Tuning a minibinder against a Bacillus cereus lipocalin-like protein

A tryptophan on a target helix is the landmark of this site on the lipocalin-like domain-containing protein from Bacillus cereus, and the 80-residue minibinder rests its last helix against it. All structures and binding outcomes here come from computation, and none has been measured.

Target sequence: MDILKKFSGTWNLIDMYVKKGTSFFYPLGQHPKGILIYNTDGYMSVEIIGENRPAKLSMDFAAGLPEEQLVITQYASYSGTFQICENMHIITHHVNFSAFPNWEKTELKRSYTFEKNRLTLTAIPIIRKNSSETDIFKLVWEKI

Starting binder: SNRIGRIIVYQLIQKIINNPDVPKSELKEAVEYAKKVVREDGGPDSDYLDYLLDLILEKIEDTPQEDLPDAIIRLIANMF

Predicted complex (target, then binder):
């Protein structure tokens, strides 16, 4: 099966975490939700929702109230195009539209690993001042 | 849930992104204040928020002031 067909489809978010040495951080809690879609036409979209996102808000998003700010910190959504470098095992997301407009026109590079019906996307590691330690950011997806 | 801690970190991120002329010394003080608030707020997110604030502080220290908004935008986007 060619690599585009392996990516293509709809994926549910299973886990999102940061590993720093032996420590684990869960930016969106231990039970985040999300949908990732890759289409054969080269477009993708993603929504990621934190475990503790408030279920109900006041009706005025423009007011910038604390509850509305908390919703924003528990939500990521963007769409655009993607490119796959199979020999390096890298997928690049080109962000065209984002819930946070400042992300638009960014390139987000992920290494990828397929295991059965799961896709793990790993952000390119952040090199800390201690060069012997790298922080690992992972999202684990499962095909619907 | 770290409701107050998440809000303070969000407001700090917005301050950096939207106000490129804020001196680094003021931003560093804002990070230290945010770390204090995160610690006092407690809850399950405290370790992550403290970690994120350390990453932001490193960018403040290592990035030319005119490039700092973009560096923070890319730092946050890269996590998703």
């Amino acid at each position: 099966m060619d690599i585009l067909k392996k990516f293509s489809g709809t994926w549910n978010l299973i886990d999102m975490y940061v590993k720093k040495g032996t420590s684990f951080f869960y930016p969106l809690g231990q039970h985040p939700k999300g949908i990732l879609i890759y289409n054969t036409d080269g477009y993708m979209s993603v929504e990621i929702i934190g475990e503790n996102r408030p279920a109900k808000l006041s009706m005025d998003f423009a007011a910038g109230l604390p509850e509305e700010q908390l919703v924003i910190t528990q939500y990521a959504s963007y769409s655009g195009t993607f490119q796959i470098c199979e020999n390096m095992h890298i997928i690049t997301h080109h962000v065209n539209f984002s819930a946070f407009p400042n992300w638009e026109k960014t390139e987000l590079k992920r290494s990828y690993t397929f295991e059965k019906n799961r896709l793990t996307l790993t952000a390119i590691p952040i090199i800390r001042k201690n060069s012997s330690e790298t922080d690992i950011f992972k999202l684990v997806w499962e095909k619907i | 849930s770290n409701r107050i801690g998440r809000i303070i970190v969000y407001q700090l991120i917005q301050k950096i992104i939207n106000n490129p002329d804020v001196p680094k010394s003021e931003l560093k003080e804002a990070v230290e204040y945010a770390k204090k608030v995160v610690r006092e707020d407690g809850g399950p997110d405290s370790d992550y928020l403290d970690y994120l604030l350390d990453l932001i502080l490193e960018k403040i220290e290592d990035t030319p002031q005119e490039d700092l908004p973009d560096a923070i935008i890319r730092l946050i986007a890269n996590m998703f």

In the starting model, binder helix 1 lies along the target's Q69 to T73, helix 3 crosses its F25 and P27, and helix 4 covers that tryptophan, W103. The binder's terminal F80 sits among the target's M16, L28, I48, A76 and W103. Each variant is built on the running best and compared with it.

1. Y to D at position 33 and Y to E at position 51 in the binder are predicted to strengthen binding. On helix 3, Y51 lies against the target's V18, K20, F25, D135 and F137 and hydrogen-bonds to D135. E51 touches less but forms a salt bridge with K20, which may outweigh the like charge of nearby D135. Position 33, on helix 2, makes no lasting contact either way, though an indirect effect is possible. Both mutations carry forward.

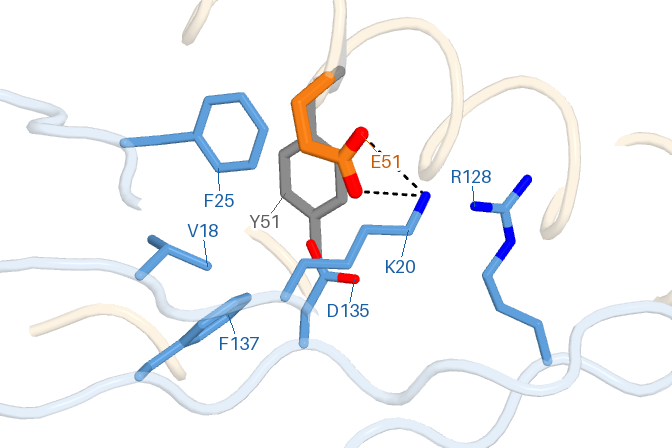
Y to E at position 51, with the old side chain gray, the new one orange, and target residues including K20, F25 and D135 blue. These views use one predicted model apiece and draw its polar contacts as dashes; the description keeps to bonds found in a majority of the models.

2. The variant with Y to L at position 10 and A to V at position 77 is predicted to bind far less tightly than the running best. L10 keeps the tyrosine's contacts with target I72 and T73 and adds Q69, while V77 adds target T106 to the alanine's W103 and L108. Binder Q11, however, loses its hydrogen bond to Q69. The contacts hardly explain so large a drop, and the pair is discarded.

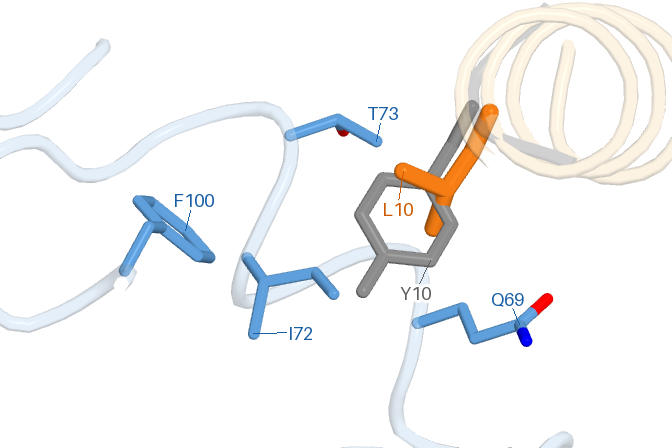
Y to L at position 10, with target Q69, I72, T73 and F100.

3. The substitutions R to D at position 6 and Y to F at position 48 are expected to reduce affinity. R6, on helix 1, hydrogen-bonds to the backbone of target P27 and leans on L70 and Q74. The short aspartate gives these up for target V71 and a hydrogen bond to T73. F48, on helix 3, keeps target F25 and P27, trading Y26 for V18 and F137. Losing the arginine's reach is a plausible cause, and neither mutation is kept.

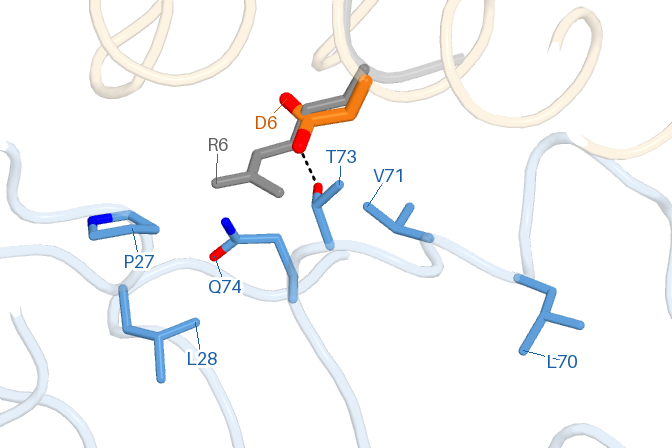
R to D at position 6, with target P27, L70, V71, T73 and Q74.

4. Y to W at position 10 and E to F at position 51 weaken predicted binding. W10 meets the same target residues as the tyrosine, I72 and T73. F51 touches target V18, K20 and D135 but cannot form the salt bridge. Together with variant 1, this suggests that a charge partner for K20 is worth more here than an aromatic ring. The running best stands.

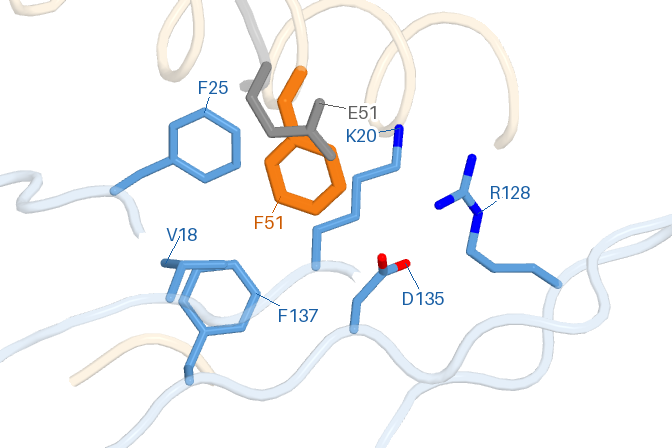
E to F at position 51, with target V18, K20, F25 and D135.

5. With Q to D at position 11 and D to H at position 47, the binder is modelled as binding far less tightly than the running best. Q11 hydrogen-bonds to target Q69 and D47 rests against target F25, whereas neither replacement finds a stable partner. The binder also shifts on the target, so these modest contacts may help position helices 1 and 3. Both originals stay.

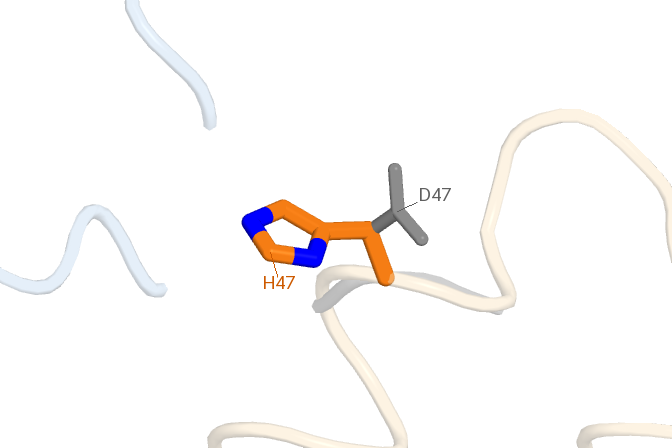
D to H at position 47, with the old binder overlaid on the new pose and no target residue near enough to draw.

6. Substituting D to W at position 47 and D to E at position 54 sharply reduces computed affinity. W47 leaves target F25 for Y26 and G29, while E54 reaches F25 from a previously unengaged spot on helix 3. The binder moves, and its R6 loses the hydrogen bond to target P27. As in variant 5, a ring at 47 accompanies displacement, hinting that it fits poorly. The variant is dropped.

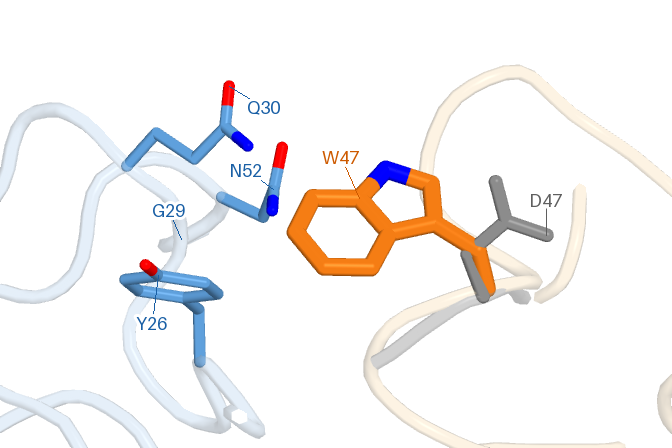
D to W at position 47, with the old binder overlaid on the new pose, beside target Y26, G29, Q30 and N52.

7. R to W at position 3 and R to M at position 6 are predicted to weaken binding greatly. R3, in the opening loop, has a salt bridge with target E67 and touches L70, but W3 meets P54 instead. M6 touches target N52, P54 and L70, and its side chain cannot donate the hydrogen bond to P27. The binder changes position, so the new hydrophobic contacts apparently fail to replace the polar ones. Both arginines stay.

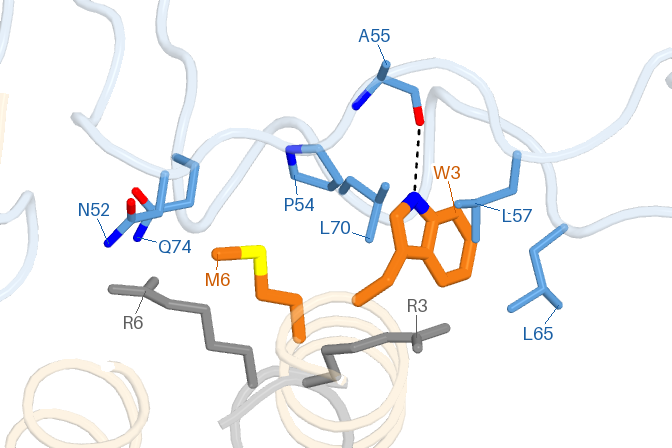
R to W at position 3 and R to M at position 6, with target N52, P54, L70 and Q74.

8. The variant carrying I to M at position 7 and A to L at position 77 is expected to bind much less tightly than the running best. I7 sits against target P66 and Q69, while the more flexible methionine holds no consistent contact. L77 touches target W103 and L108 just as alanine does, so its bulk brings no new partner. Binder R6 also loses its bond to P27. Either mutation could be responsible, and neither is kept.

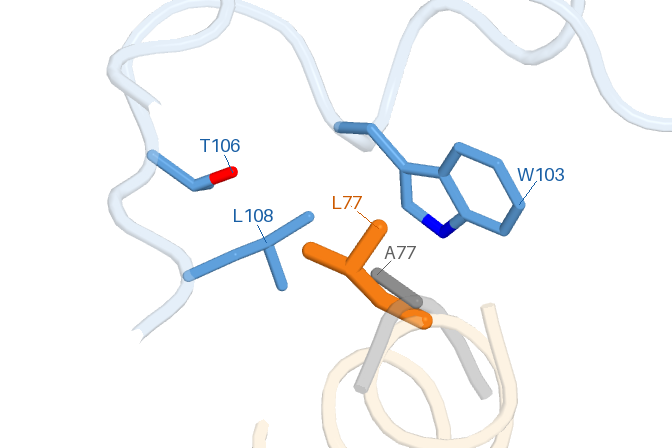
A to L at position 77, with target W103, T106 and L108.

9. The substitutions R to Y at position 3 and A to E at position 77 greatly reduce predicted affinity. Y3 exchanges target E67 and L70 for P54 and E68, echoing the earlier tryptophan. E77 gains a backbone hydrogen bond to target R110 but puts a charge against the hydrophobic W103 and L108, which is probably costly. The binder is displaced, and the running best is unchanged.

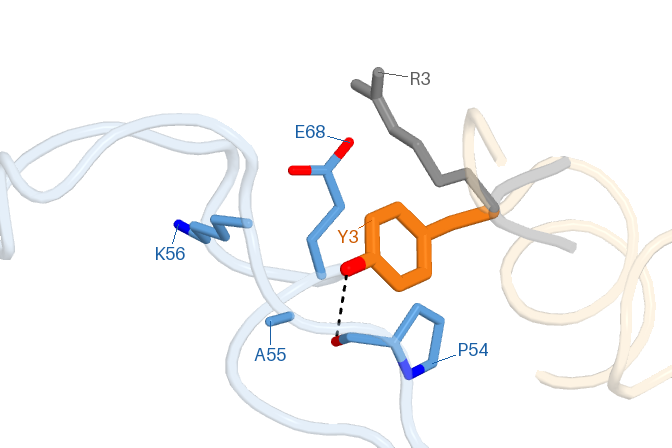
R to Y at position 3, with the old binder overlaid on the new pose, beside target P54, A55, K56 and E68.

10. R to N at position 3 and Y to F at position 48 strengthen computed binding. N3 keeps target L70 and gives up the E67 salt bridge, so that bridge looks dispensable. F48 retains the tyrosine's contacts with target F25, Y26 and P27, suggesting the ring suffices without its hydroxyl. Binder R6 picks up target T73, and binder L75 reaches F137. Neither mutation can be credited alone, but F48 appearing here points toward D6 as the trouble in variant 3. This becomes the running best.

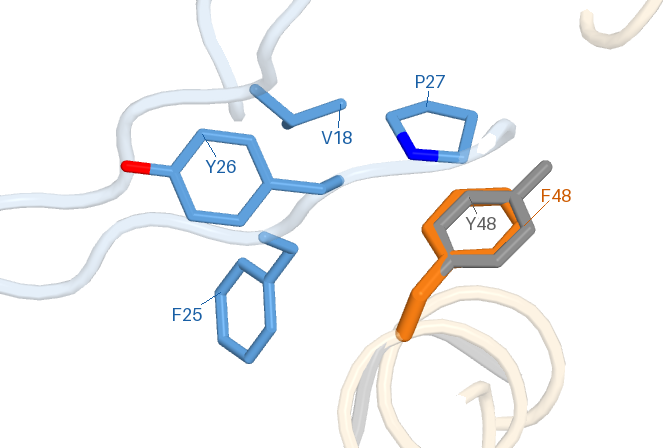
Y to F at position 48, with target V18, F25, Y26 and P27.

11. The variant with R to K at position 6 and L to I at position 55 is predicted to bind less tightly than the running best. R6 hydrogen-bonds to the target backbone at P27 and T73, while lysine keeps only the contact with L70. Positive charge alone seems insufficient without arginine's branched set of donors. On helix 3, I55 keeps target D135 but swaps F137 for I126 and R128, which may also contribute. Neither carries forward.

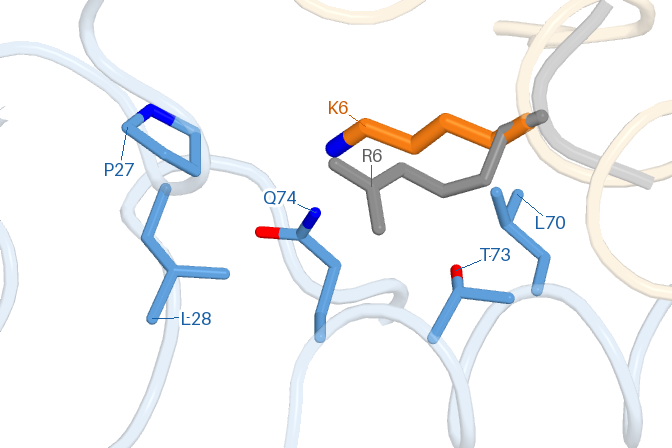
R to K at position 6, with target P27, L70, T73 and Q74.

12. The substitutions I to V at position 73 and F to L at position 80 are expected to cut affinity sharply. No reliable complex emerges, so the new contacts are unknown. In the running best, binder I73 touches target N102, and F80 occupies the hydrophobic pocket beside W103 with its backbone bonded to target Y78. Leucine may underfill that pocket, although both side chains shrink at once. The originals stay.

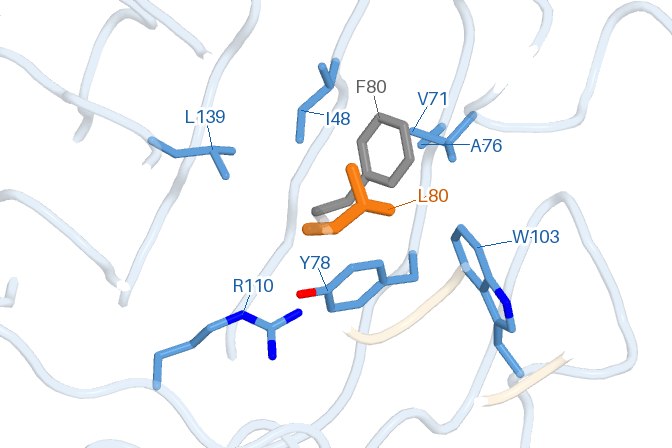
F to L at position 80, with target I48, A76, Y78 and W103.

13. L to N at position 55 and A to I at position 77 weaken predicted binding severely. The model cannot place this binder with confidence. Asparagine removes a hydrophobic side chain from beside target F137, and isoleucine adds bulk where alanine meets target W103. Every enlargement at 77 has come with a large predicted loss, suggesting limited room, though always alongside another mutation. The pair is dropped.

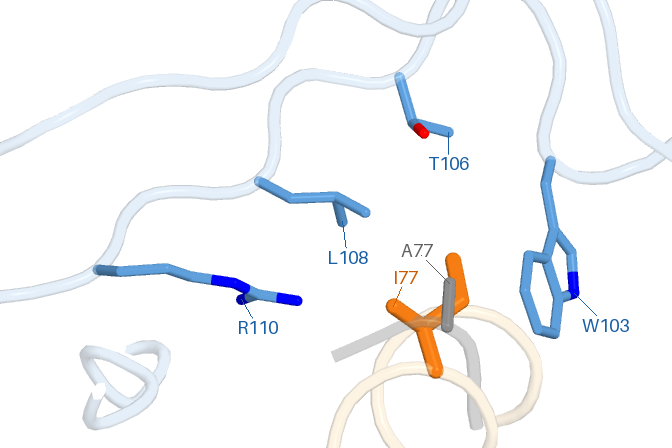
A to I at position 77, overlaid on the earlier design's pose, with target W103, T106, L108 and R110.

14. With Y to W at position 10 and M to Q at position 79, the binder is predicted to bind far less tightly than the running best. Its placement is too uncertain to read contacts from. Beforehand, Y10 covers target I72 and T73, and M79 lies against target F137. W10 keeps its contacts in variant 4, so suspicion leans toward the polar glutamine being a poor partner for F137. Neither is adopted.

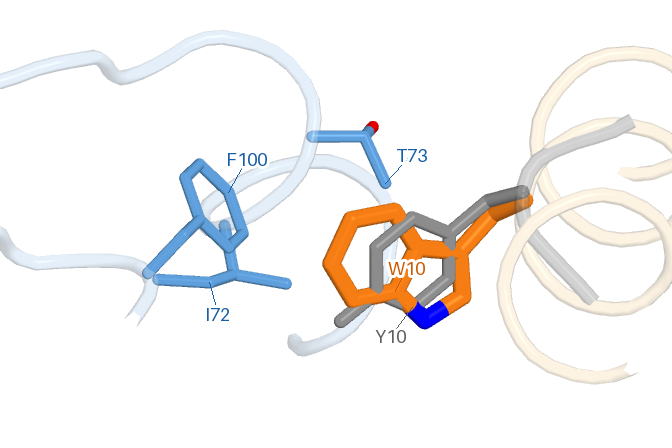
Y to W at position 10, overlaid on the earlier design's pose, with target I72, T73 and F100.

15. The substitutions R to K at position 74 and N to Q at position 78, both on helix 4, reduce modelled affinity. R74 only grazes the target, and K74 has no persistent contact. N78 hydrogen-bonds to target R110 and the backbone of I124, whereas the longer glutamine merely rests against A123 and F137. Losing those bonds is the likelier cause. The running best stands.

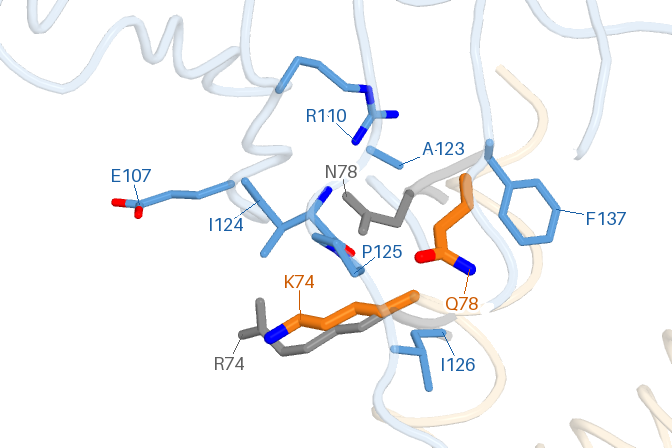
R to K at position 74 and N to Q at position 78, with target R110, A123, I124 and F137.

16. F to D at position 48 and D to A at position 62 are predicted to weaken binding greatly. D48 touches target Y26 and hydrogen-bonds to its backbone, but loses F25 and P27. Position 62 only brushes target R128 before and after. The binder shifts and its I7 leaves target P66 and L70, probably because helix 3 has lost an aromatic support. The variant is discarded.

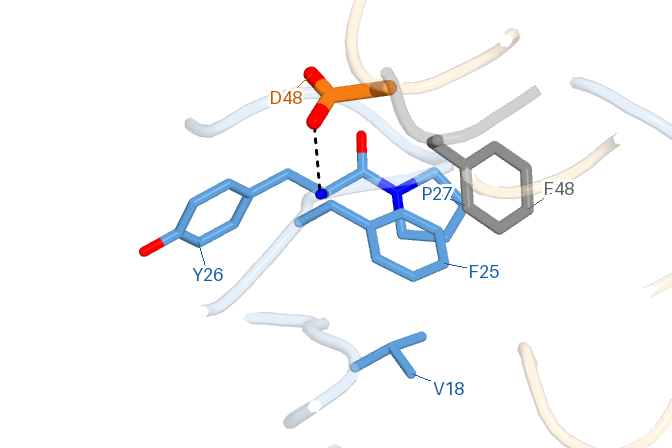
F to D at position 48, with target V18, F25, Y26 and P27.

The overall best is variant 10, which carries N3, D33, F48 and E51 and is predicted to bind far more tightly than the starting binder.

Final binder: SNNIGRIIVYQLIQKIINNPDVPKSELKEAVEDAKKVVREDGGPDSDFLDELLDLILEKIEDTPQEDLPDAIIRLIANMF

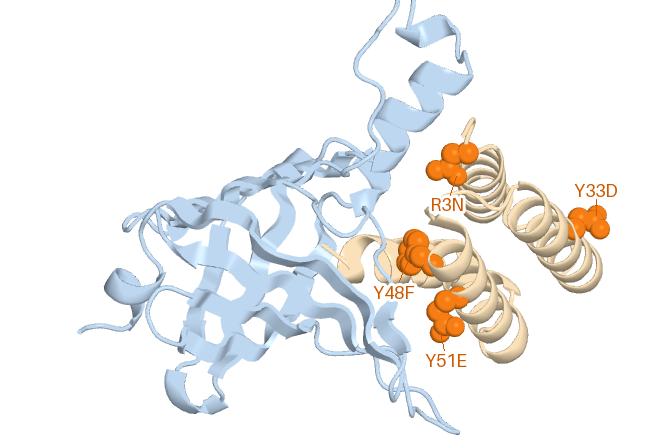
The final complex, with the target pale blue, the binder pale orange, and side chains that differ from the start as orange spheres.

Since every variant pairs two mutations, the preferences at single positions are inferences. Near the binder's start, the predictions favor a small polar residue at 3, arginine at 6 to bond with the target backbone, and I7, Y10 and Q11 along the target's P66 to T73. On helix 3 they favor aspartate at 47, an aromatic ring at 48 over target F25 and P27, glutamate at 51 for target K20, and leucine at 55 beside target F137. At the far end they favor alanine at 77 against target W103, asparagine at 78 for target R110 and I124, methionine at 79 against F137, and phenylalanine at 80 in the hydrophobic pocket. They disfavor rings at 3 or 47, extra bulk at 77, polar replacements at 48, 55 or 79, and giving up the hydrogen bonds made by R6 and N78.